Nanobody mutations at the surface of a phosphoribosylanthranilate isomerase

The target was N-(5'-phosphoribosyl)anthranilate isomerase from Thermoplasmata: MTRVKICGLRRREDAEYCNRYGADYAGFVFWKGSRRFVSPAAAKDVSDNLLPRIVPVGVFVDEDVRVISSIADSGTIRMVQLHGDEDQEYIDLLRENVNIPIIRAYRPGCSRRFHADYSMFDGGAGDGKTFDWSSLKDVHGPFFLAGGLSAENVPDAIRTLRPFAVDVSTGVETDGYKDPEKIRLFIEAVRKADAELEE

The starting binder was a nanobody (VHH) of 118 residues: QVKLEESGGGLVQAGGSLRLSCAASGRTFSNYVMGWFRQTPGKERELVAAINRPGSLTHYADSVKGRFTISRDNAKSTVYLQMNSLKPEDTAVYYCAALGYYPRGNYWGPGTQVTVSS

Here is the predicted structure of the unmutated complex.
Amino acid sequence: MTRVKICGLRRREDAEYCNRYGADYAGFVFWKGSRRFVSPAAAKDVSDNLLPRIVPVGVFVDEDVRVISSIADSGTIRMVQLHGDEDQEYIDLLRENVNIPIIRAYRPGCSRRFHADYSMFDGGAGDGKTFDWSSLKDVHGPFFLAGGLSAENVPDAIRTLRPFAVDVSTGVETDGYKDPEKIRLFIEAVRKADAELEE
Amino acid sequence: QVKLEESGGGLVQAGGSLRLSCAASGRTFSNYVMGWFRQTPGKERELVAAINRPGSLTHYADSVKGRFTISRDNAKSTVYLQMNSLKPEDTAVYYCAALGYYPRGNYWGPGTQVTVSS
């Protein structure tokens, strides 16, 4: 079963949409360069409104390990996503300071790989085509697939790559805010693709 | 690290009630999503109920909805399962858990037996 991550939660109603439609992961962006940035206090408020089964994920870009540890220790997040230039020394130090899983995200063109609990690949499939999918077929271990996913293109991504999870942000938004109907359609497309593969 | 210990199990007639308690030791109890699981011989543990960190949102297995209530008291580091309208099918060992997420495992209590006689 392919898991679904909805990233960029900022409002209590974003958590409510995740609850209603059955997201598996909910992402909070703690990088001030993002228009989806959320303060730790606001993230705690939103995270406290997630159903028990939904995993809150903190997204960071080259952040101080002590800041990450503080947010994790508050229970606001139960998984860390590293989306900057964090190297193995950084990951090893972070692991000494948190006891929650770590995702290391890779942008297109990055050839370096590091040891973490999960990898994330931004596949560059913004228009729903599978052009860059072939570069990911040899990836081993559990990975999240991100980058321009939508209800229209996610079934092909699942059929081609069989990712551990799919991650979506812009593809479920209207006018810069999470759209409950688009979230519903995205998750339904994922569940349908999984059901077809089980046949 | 958290240590968990269940209490309140026992023998009860069908239609009766029991209240399970789970005492936690550790500074970070309030940071965990908590759950109750149950296991019958020869089967895997199944989730019965879960409760978020502040205690404001819950989840129940379909088989127990309307009959069981999970709650928590963060000041006392305790989670509860109120079990009403008990059925023989509810007979199991009940485990308290502080939920971890793959690849991290749950922290488990040793379990308490609940037996519902017909």

The site took in a helix and loop spanning target K44 to R53, the strand residue V55, a stretch from D73 to R78, and a patch around P101 and Y118. Of the nanobody's three binding loops, CDR1 met target P52 and D73 to G75, CDR2 lay along D48 to P52, and CDR3 reached from P52 and R78 across to Y118. Numbering is sequential along each chain and follows no antibody scheme. All structures, and the binding outcomes drawn from them, were computed rather than measured.

Round 1. Y101F removed the hydroxyl from a CDR3 tyrosine that hydrogen-bonded to the backbone of target P52 and rested against V55 and R78. The mutation was predicted to boost binding, and the variant became the current lead. F101 lay against target N99 instead, while binder V33 gained contact with target R78. Losing the hydroxyl may have freed the ring to settle elsewhere, which suggests that its hydrogen bond was dispensable.

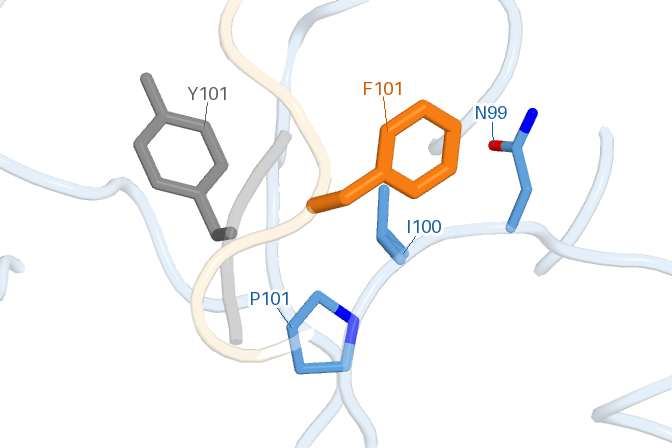
Y101F near target N99, I100 and P101, with the old binder laid onto the new pose, the old side chain gray, the new one orange and target residues blue. The close-ups each come from a single predicted structure, whose polar contacts are dashed; only those that persist from model to model count as bonds in the text.

Round 2. N31Q, P54S and L57I came together. In CDR1, N31 had hydrogen-bonded to the backbone of target D73 and touched S74; in CDR2, P54 had met target D48, and L57 had covered target N49, L50 and L51. The result was a far poorer predicted binder. It could not be placed reliably on the target. Altered side-chain fit or a looser loop without proline could have been responsible, but no mutation was tested alone.

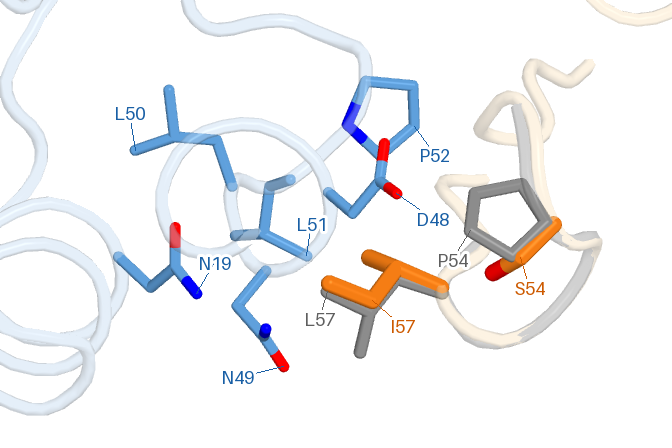
L57I and P54S, laid onto the earlier pose, beside target D48 to P52.

Round 3. L99I moved the branch point of a CDR3 side chain that only grazed target R78. This was predicted to diminish binding greatly. I99 still grazed that arginine, binder R104 gained a salt bridge to target D117, and binder F101 lost target N99. Branching nearer the backbone may have disturbed the loop, though the contacts did not explain so large a loss.

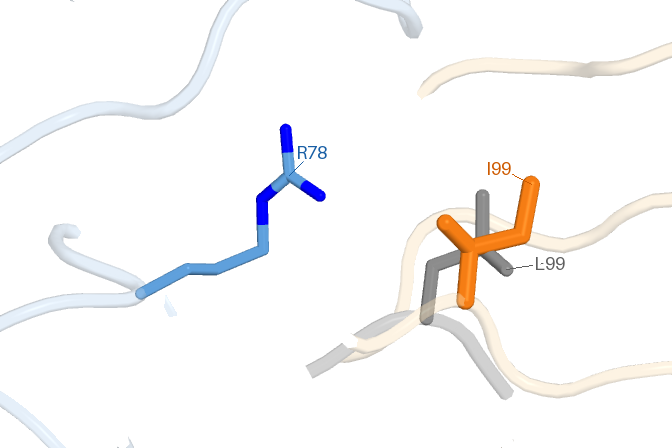
L99I beside target R78.

Round 4. Y102L put leucine in place of a CDR3 tyrosine that, in the current lead, just brushed target P101. The variant was a poorer predicted binder. The L102 backbone hydrogen-bonded to target Y118, binder F101 exchanged target N99 for V55, and binder P103 met target D117. These shifts gave no clear reason for the decline, a reminder that added contacts need not improve a design.

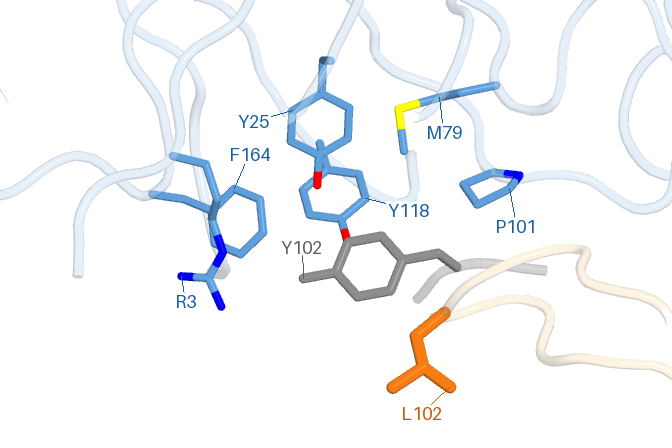
Y102L among target Y25, M79, P101, Y118 and F164.

Round 5. H59R lengthened a CDR2 residue that lightly touched target P52 and R53. Predicted binding diminished sharply, and no dependable bound arrangement emerged. Placing a positively charged arginine near the target's own R53 plausibly caused repulsion or crowding.

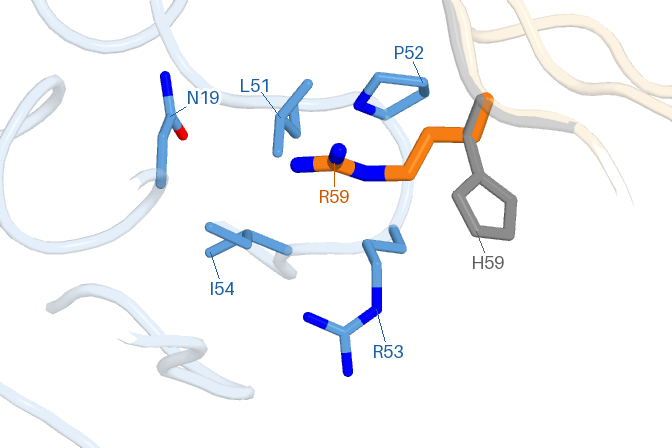
H59R, laid onto the earlier pose, near target L51, P52 and R53.

Round 6. N52D, L57E and Y102W changed CDR2 and CDR3 at once. Binder N52 had hydrogen-bonded to the backbone of target D48, L57 had lain along target N49 to L51, and Y102 had skimmed target P101. Together they made a much poorer predicted binder, whose position on the target was uncertain. Two new negative charges near target D48 were a possible cause, especially as aspartate lacks asparagine's side-chain hydrogen-bond donor, but the bulky tryptophan could also have contributed.

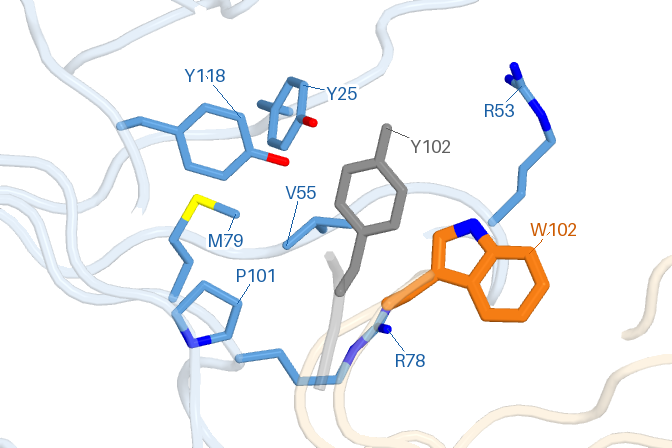
Y102W, laid onto the earlier pose, near target V55, R78, P101 and Y118.

Round 7. R53P was combined with F101Y and Y102F. Binder R53, in CDR2, had formed a salt bridge with target D48 and both touched and hydrogen-bonded to the G75 backbone, although it sat near the like-charged K44. Binder F101 had contacted target N99, and Y102 had grazed target P101. The combination was predicted to diminish binding. The nanobody shifted: P53 met target D48, and neither new aromatic residue held a steady contact. Binder N31 made a backbone hydrogen bond to target K44, and binder Y32 engaged target D73 and G75. Loss of the salt bridge may have allowed this slide.

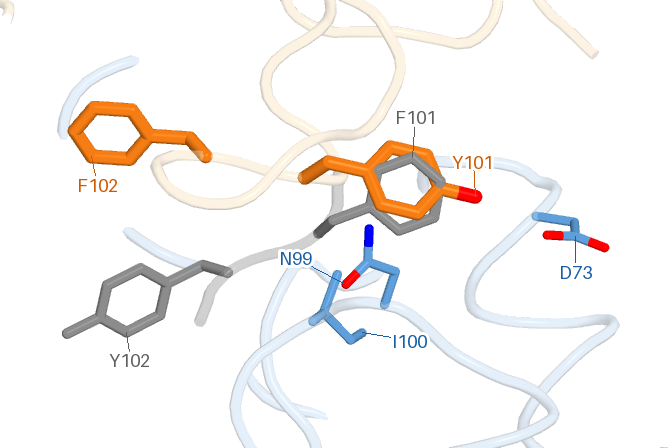
Y102F and F101Y, with the old binder laid onto the new pose, alongside target D73, N99 and I100.

Round 8. G100P replaced a CDR3 glycine in faint contact with target R78 and N99 to P101. A poorer predicted binder resulted. The proline brushed only target R78 and I100, and binder F101 moved from target N99 to P101. Glycine allows backbone angles that proline forbids, so the loop may have lost a useful shape.

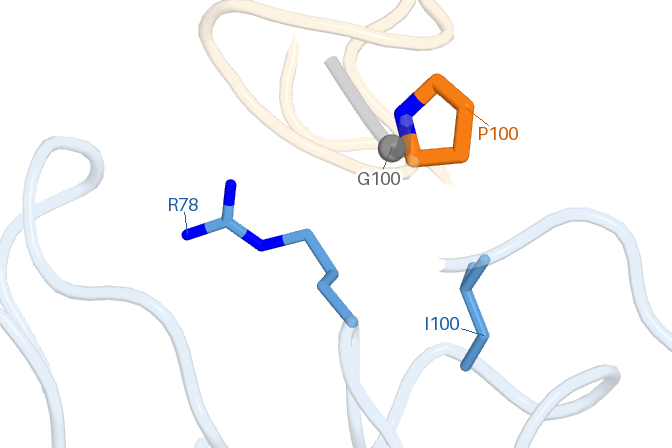
G100P beside target R78 and I100.

Round 9. R104H exchanged a CDR3 arginine that had no consistent target contact in the current lead. The mutation was predicted to diminish binding severely. Histidine found no regular partner either, so the contacts left this result unexplained.

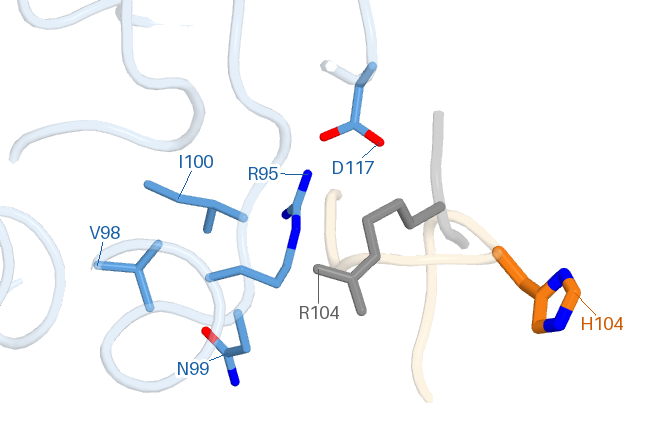
R104H near target R95, N99, I100 and D117.

Round 10. S56K in CDR2 accompanied F101Y and Y107F in CDR3. S56 had grazed target D48, while F101 had rested on target N99 and Y107 had hydrogen-bonded to it. This variant was a poorer predicted binder than the current lead. K56 sat near the positive target R12, Y101 moved to target P101, and F107 had no lasting contact. Binder N52 gained a hydrogen bond to the backbone of target L50, but V33 lost target R78. Charge repulsion and the release of target N99 were both plausible costs.

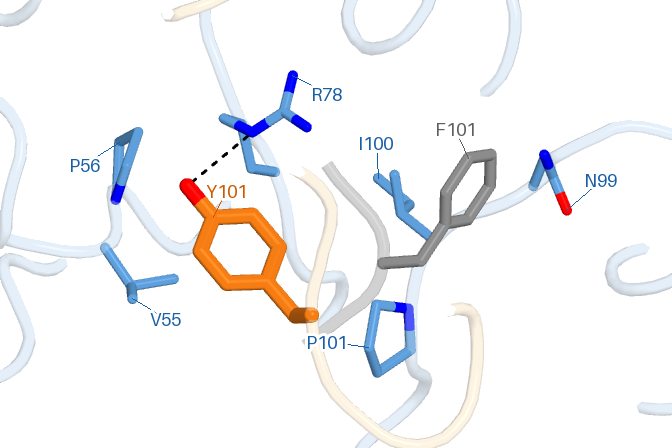
F101Y among target V55, R78, N99 and P101.

Round 11. L57M altered the CDR2 leucine lying across target N49, L50 and L51. Predicted binding diminished, even though methionine touched the same residues. Its more flexible, unbranched chain may have fitted less snugly or cost more to hold still.

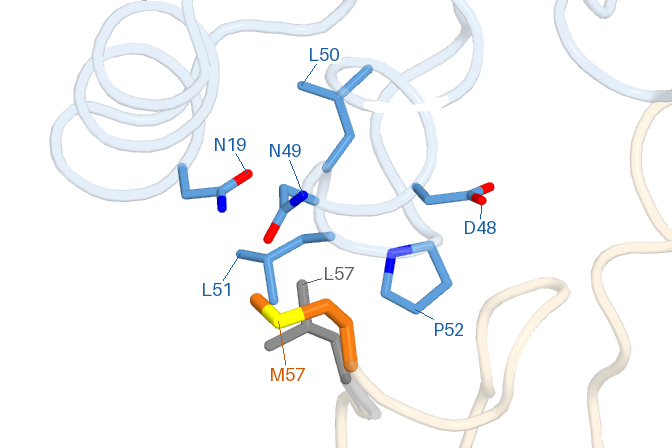
L57M against target N49, L50 and L51.

Round 12. N31L, R53I and Y102R spanned all three loops. Binder N31 had engaged target D73 and S74, R53 had linked target D48 and G75, and Y102 had brushed target P101. The outcome was a far poorer predicted binder with no trustworthy placement. Leucine and isoleucine could not supply the former side-chain hydrogen bonds or salt bridge, a likely cost that could not be separated from the effect of Y102R.

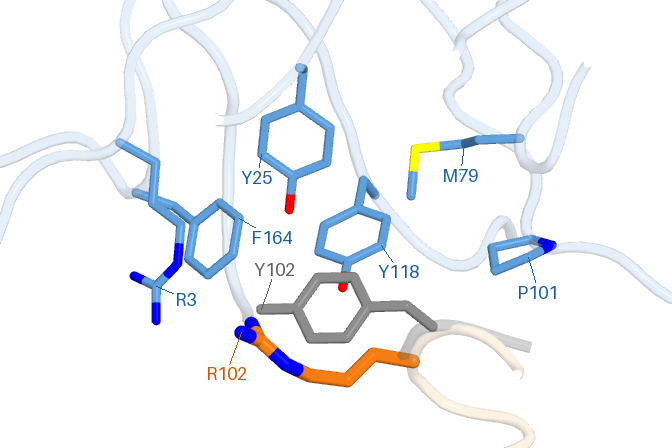
Y102R among target R3, Y25, P101 and Y118.

Round 13. V33W enlarged a CDR1 valine nestled against target P52 and R78. It was predicted to diminish binding greatly, and the complex could not be modelled with confidence. A space suited to valine probably had too little room for tryptophan's double ring.

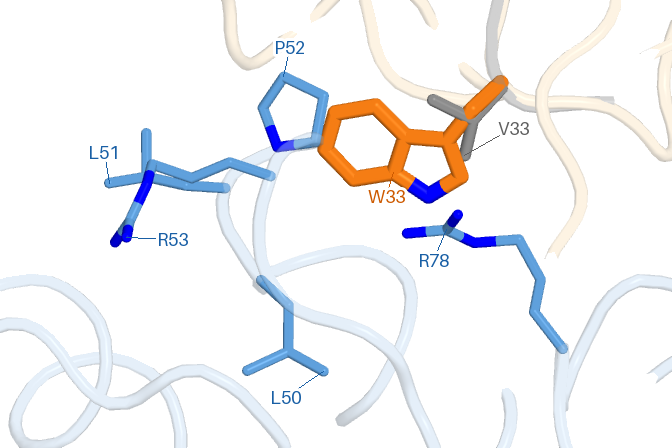
V33W, laid onto the earlier pose, near target P52, R53 and R78.

Round 14. N31K, N52V and R53L replaced binder residues that hydrogen-bonded to the target backbone at D73, D48 and G75, respectively; the arginine also paired with the charge of D48. Predicted binding fell steeply, leaving no reliable pose. As in round 12, removing several polar anchors together was the likely problem, though their individual shares remained unknown.

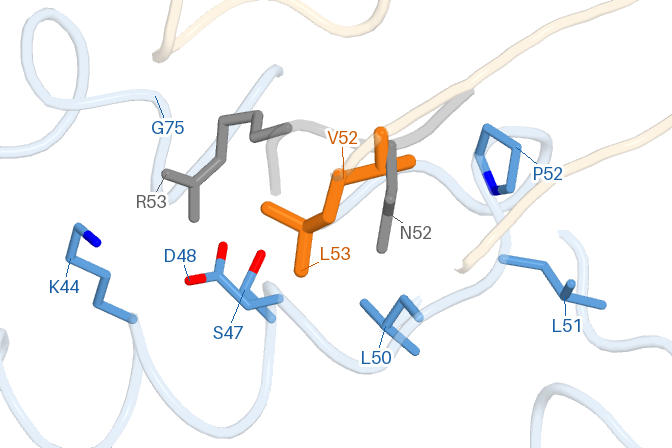
R53L and N52V, laid onto the earlier pose, near target K44, D48 and G75.

Round 15. L57Y and T58I in CDR2 were joined by P103L in CDR3. L57 had covered target N49 to L51, T58 had skimmed target L51 and P52, and P103 had lacked a stable contact in the current lead. The variant was a much poorer predicted binder, and its docking was unresolved. Extra bulk in CDR2 or the loss of proline's restraint on CDR3 might have accounted for this.

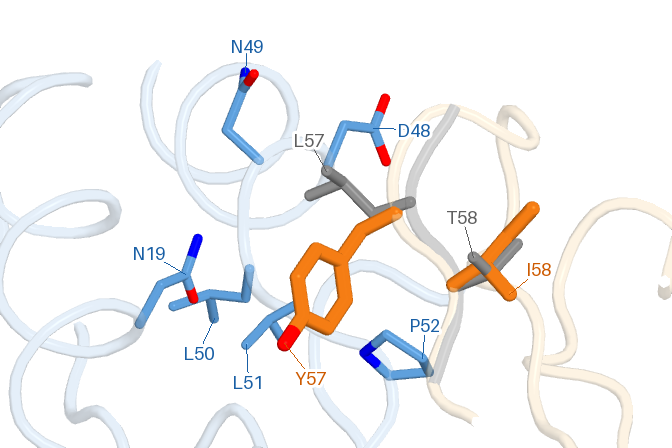
L57Y and T58I, laid onto the earlier pose, beside target N49 to P52.

Round 16. Y32L in CDR1 came with L99N and Y102L in CDR3. Y32 had held no steady contact, while L99 and Y102 had only grazed target R78 and P101, respectively. The set was predicted to boost binding greatly, and this variant became the current lead. Binder N99 hydrogen-bonded to target R78, L102 settled against target V55 and P101, and L32 remained without a regular partner. Binder N52, R53 and H59 gained contacts with target P52, K44 and R53, respectively, while F101 left target N99. Asparagine's carbonyl plausibly suited the arginine, and leucine the nonpolar patch. Yet Y102L alone had diminished predicted binding in round 4, so any benefit from it apparently depended on its companions, and no single mutation could take the credit.

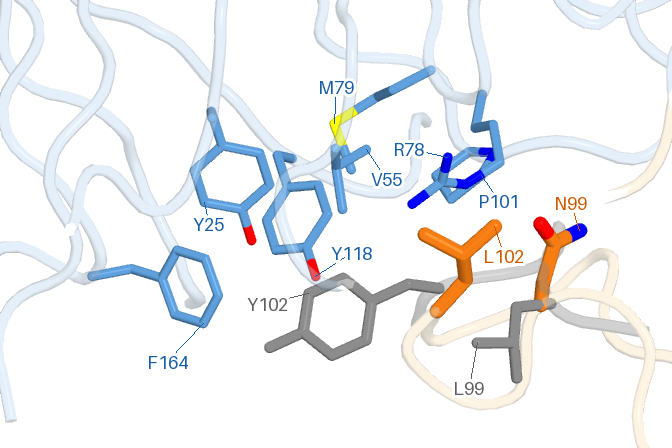
Y102L and L99N among target V55, R78, P101 and Y118.

The best design overall carried Y101F from round 1 and Y32L, L99N and Y102L from round 16, and was a far better predicted binder than the start: QVKLEESGGGLVQAGGSLRLSCAASGRTFSNLVMGWFRQTPGKERELVAAINRPGSLTHYADSVKGRFTISRDNAKSTVYLQMNSLKPEDTAVYYCAANGFLPRGNYWGPGTQVTVSS

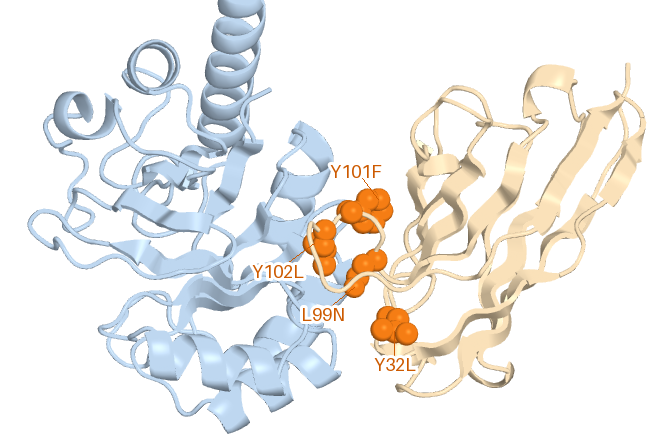
The whole final complex, with the target pale blue, the binder pale orange and the side chains that differ from the start as orange spheres.

The predictions favored a binder that kept its polar anchors in CDR1 and CDR2: N31 and N52 for the target backbone at D73 and D48, and R53 for the charge of target D48 and the backbone of G75. These were changed only in combinations, so the evidence applied to them as a group. Single mutations supported a compact valine at binder position 33, against target P52 and R78, and leucine over methionine at 57, along target N49 to L51.

In CDR3, the favored combination had a small hydrogen-bonding side chain at 99 for target R78, glycine at 100, phenylalanine at 101, which finally lay against target R53, and leucine at 102 for target V55 and P101. Binder P103 ended against target P101 and Y118, R104 lay along target R95, I100 and P101 despite the like charge of R95, and G105 shared a backbone hydrogen bond with target N99.

The predictions argued against a bulky ring at binder position 33, arginine at 59, isoleucine at 99, proline at 100 and histidine at 104. They also disfavored combinations that put acidic residues into CDR2 near target D48 or traded the polar anchors for hydrophobic side chains.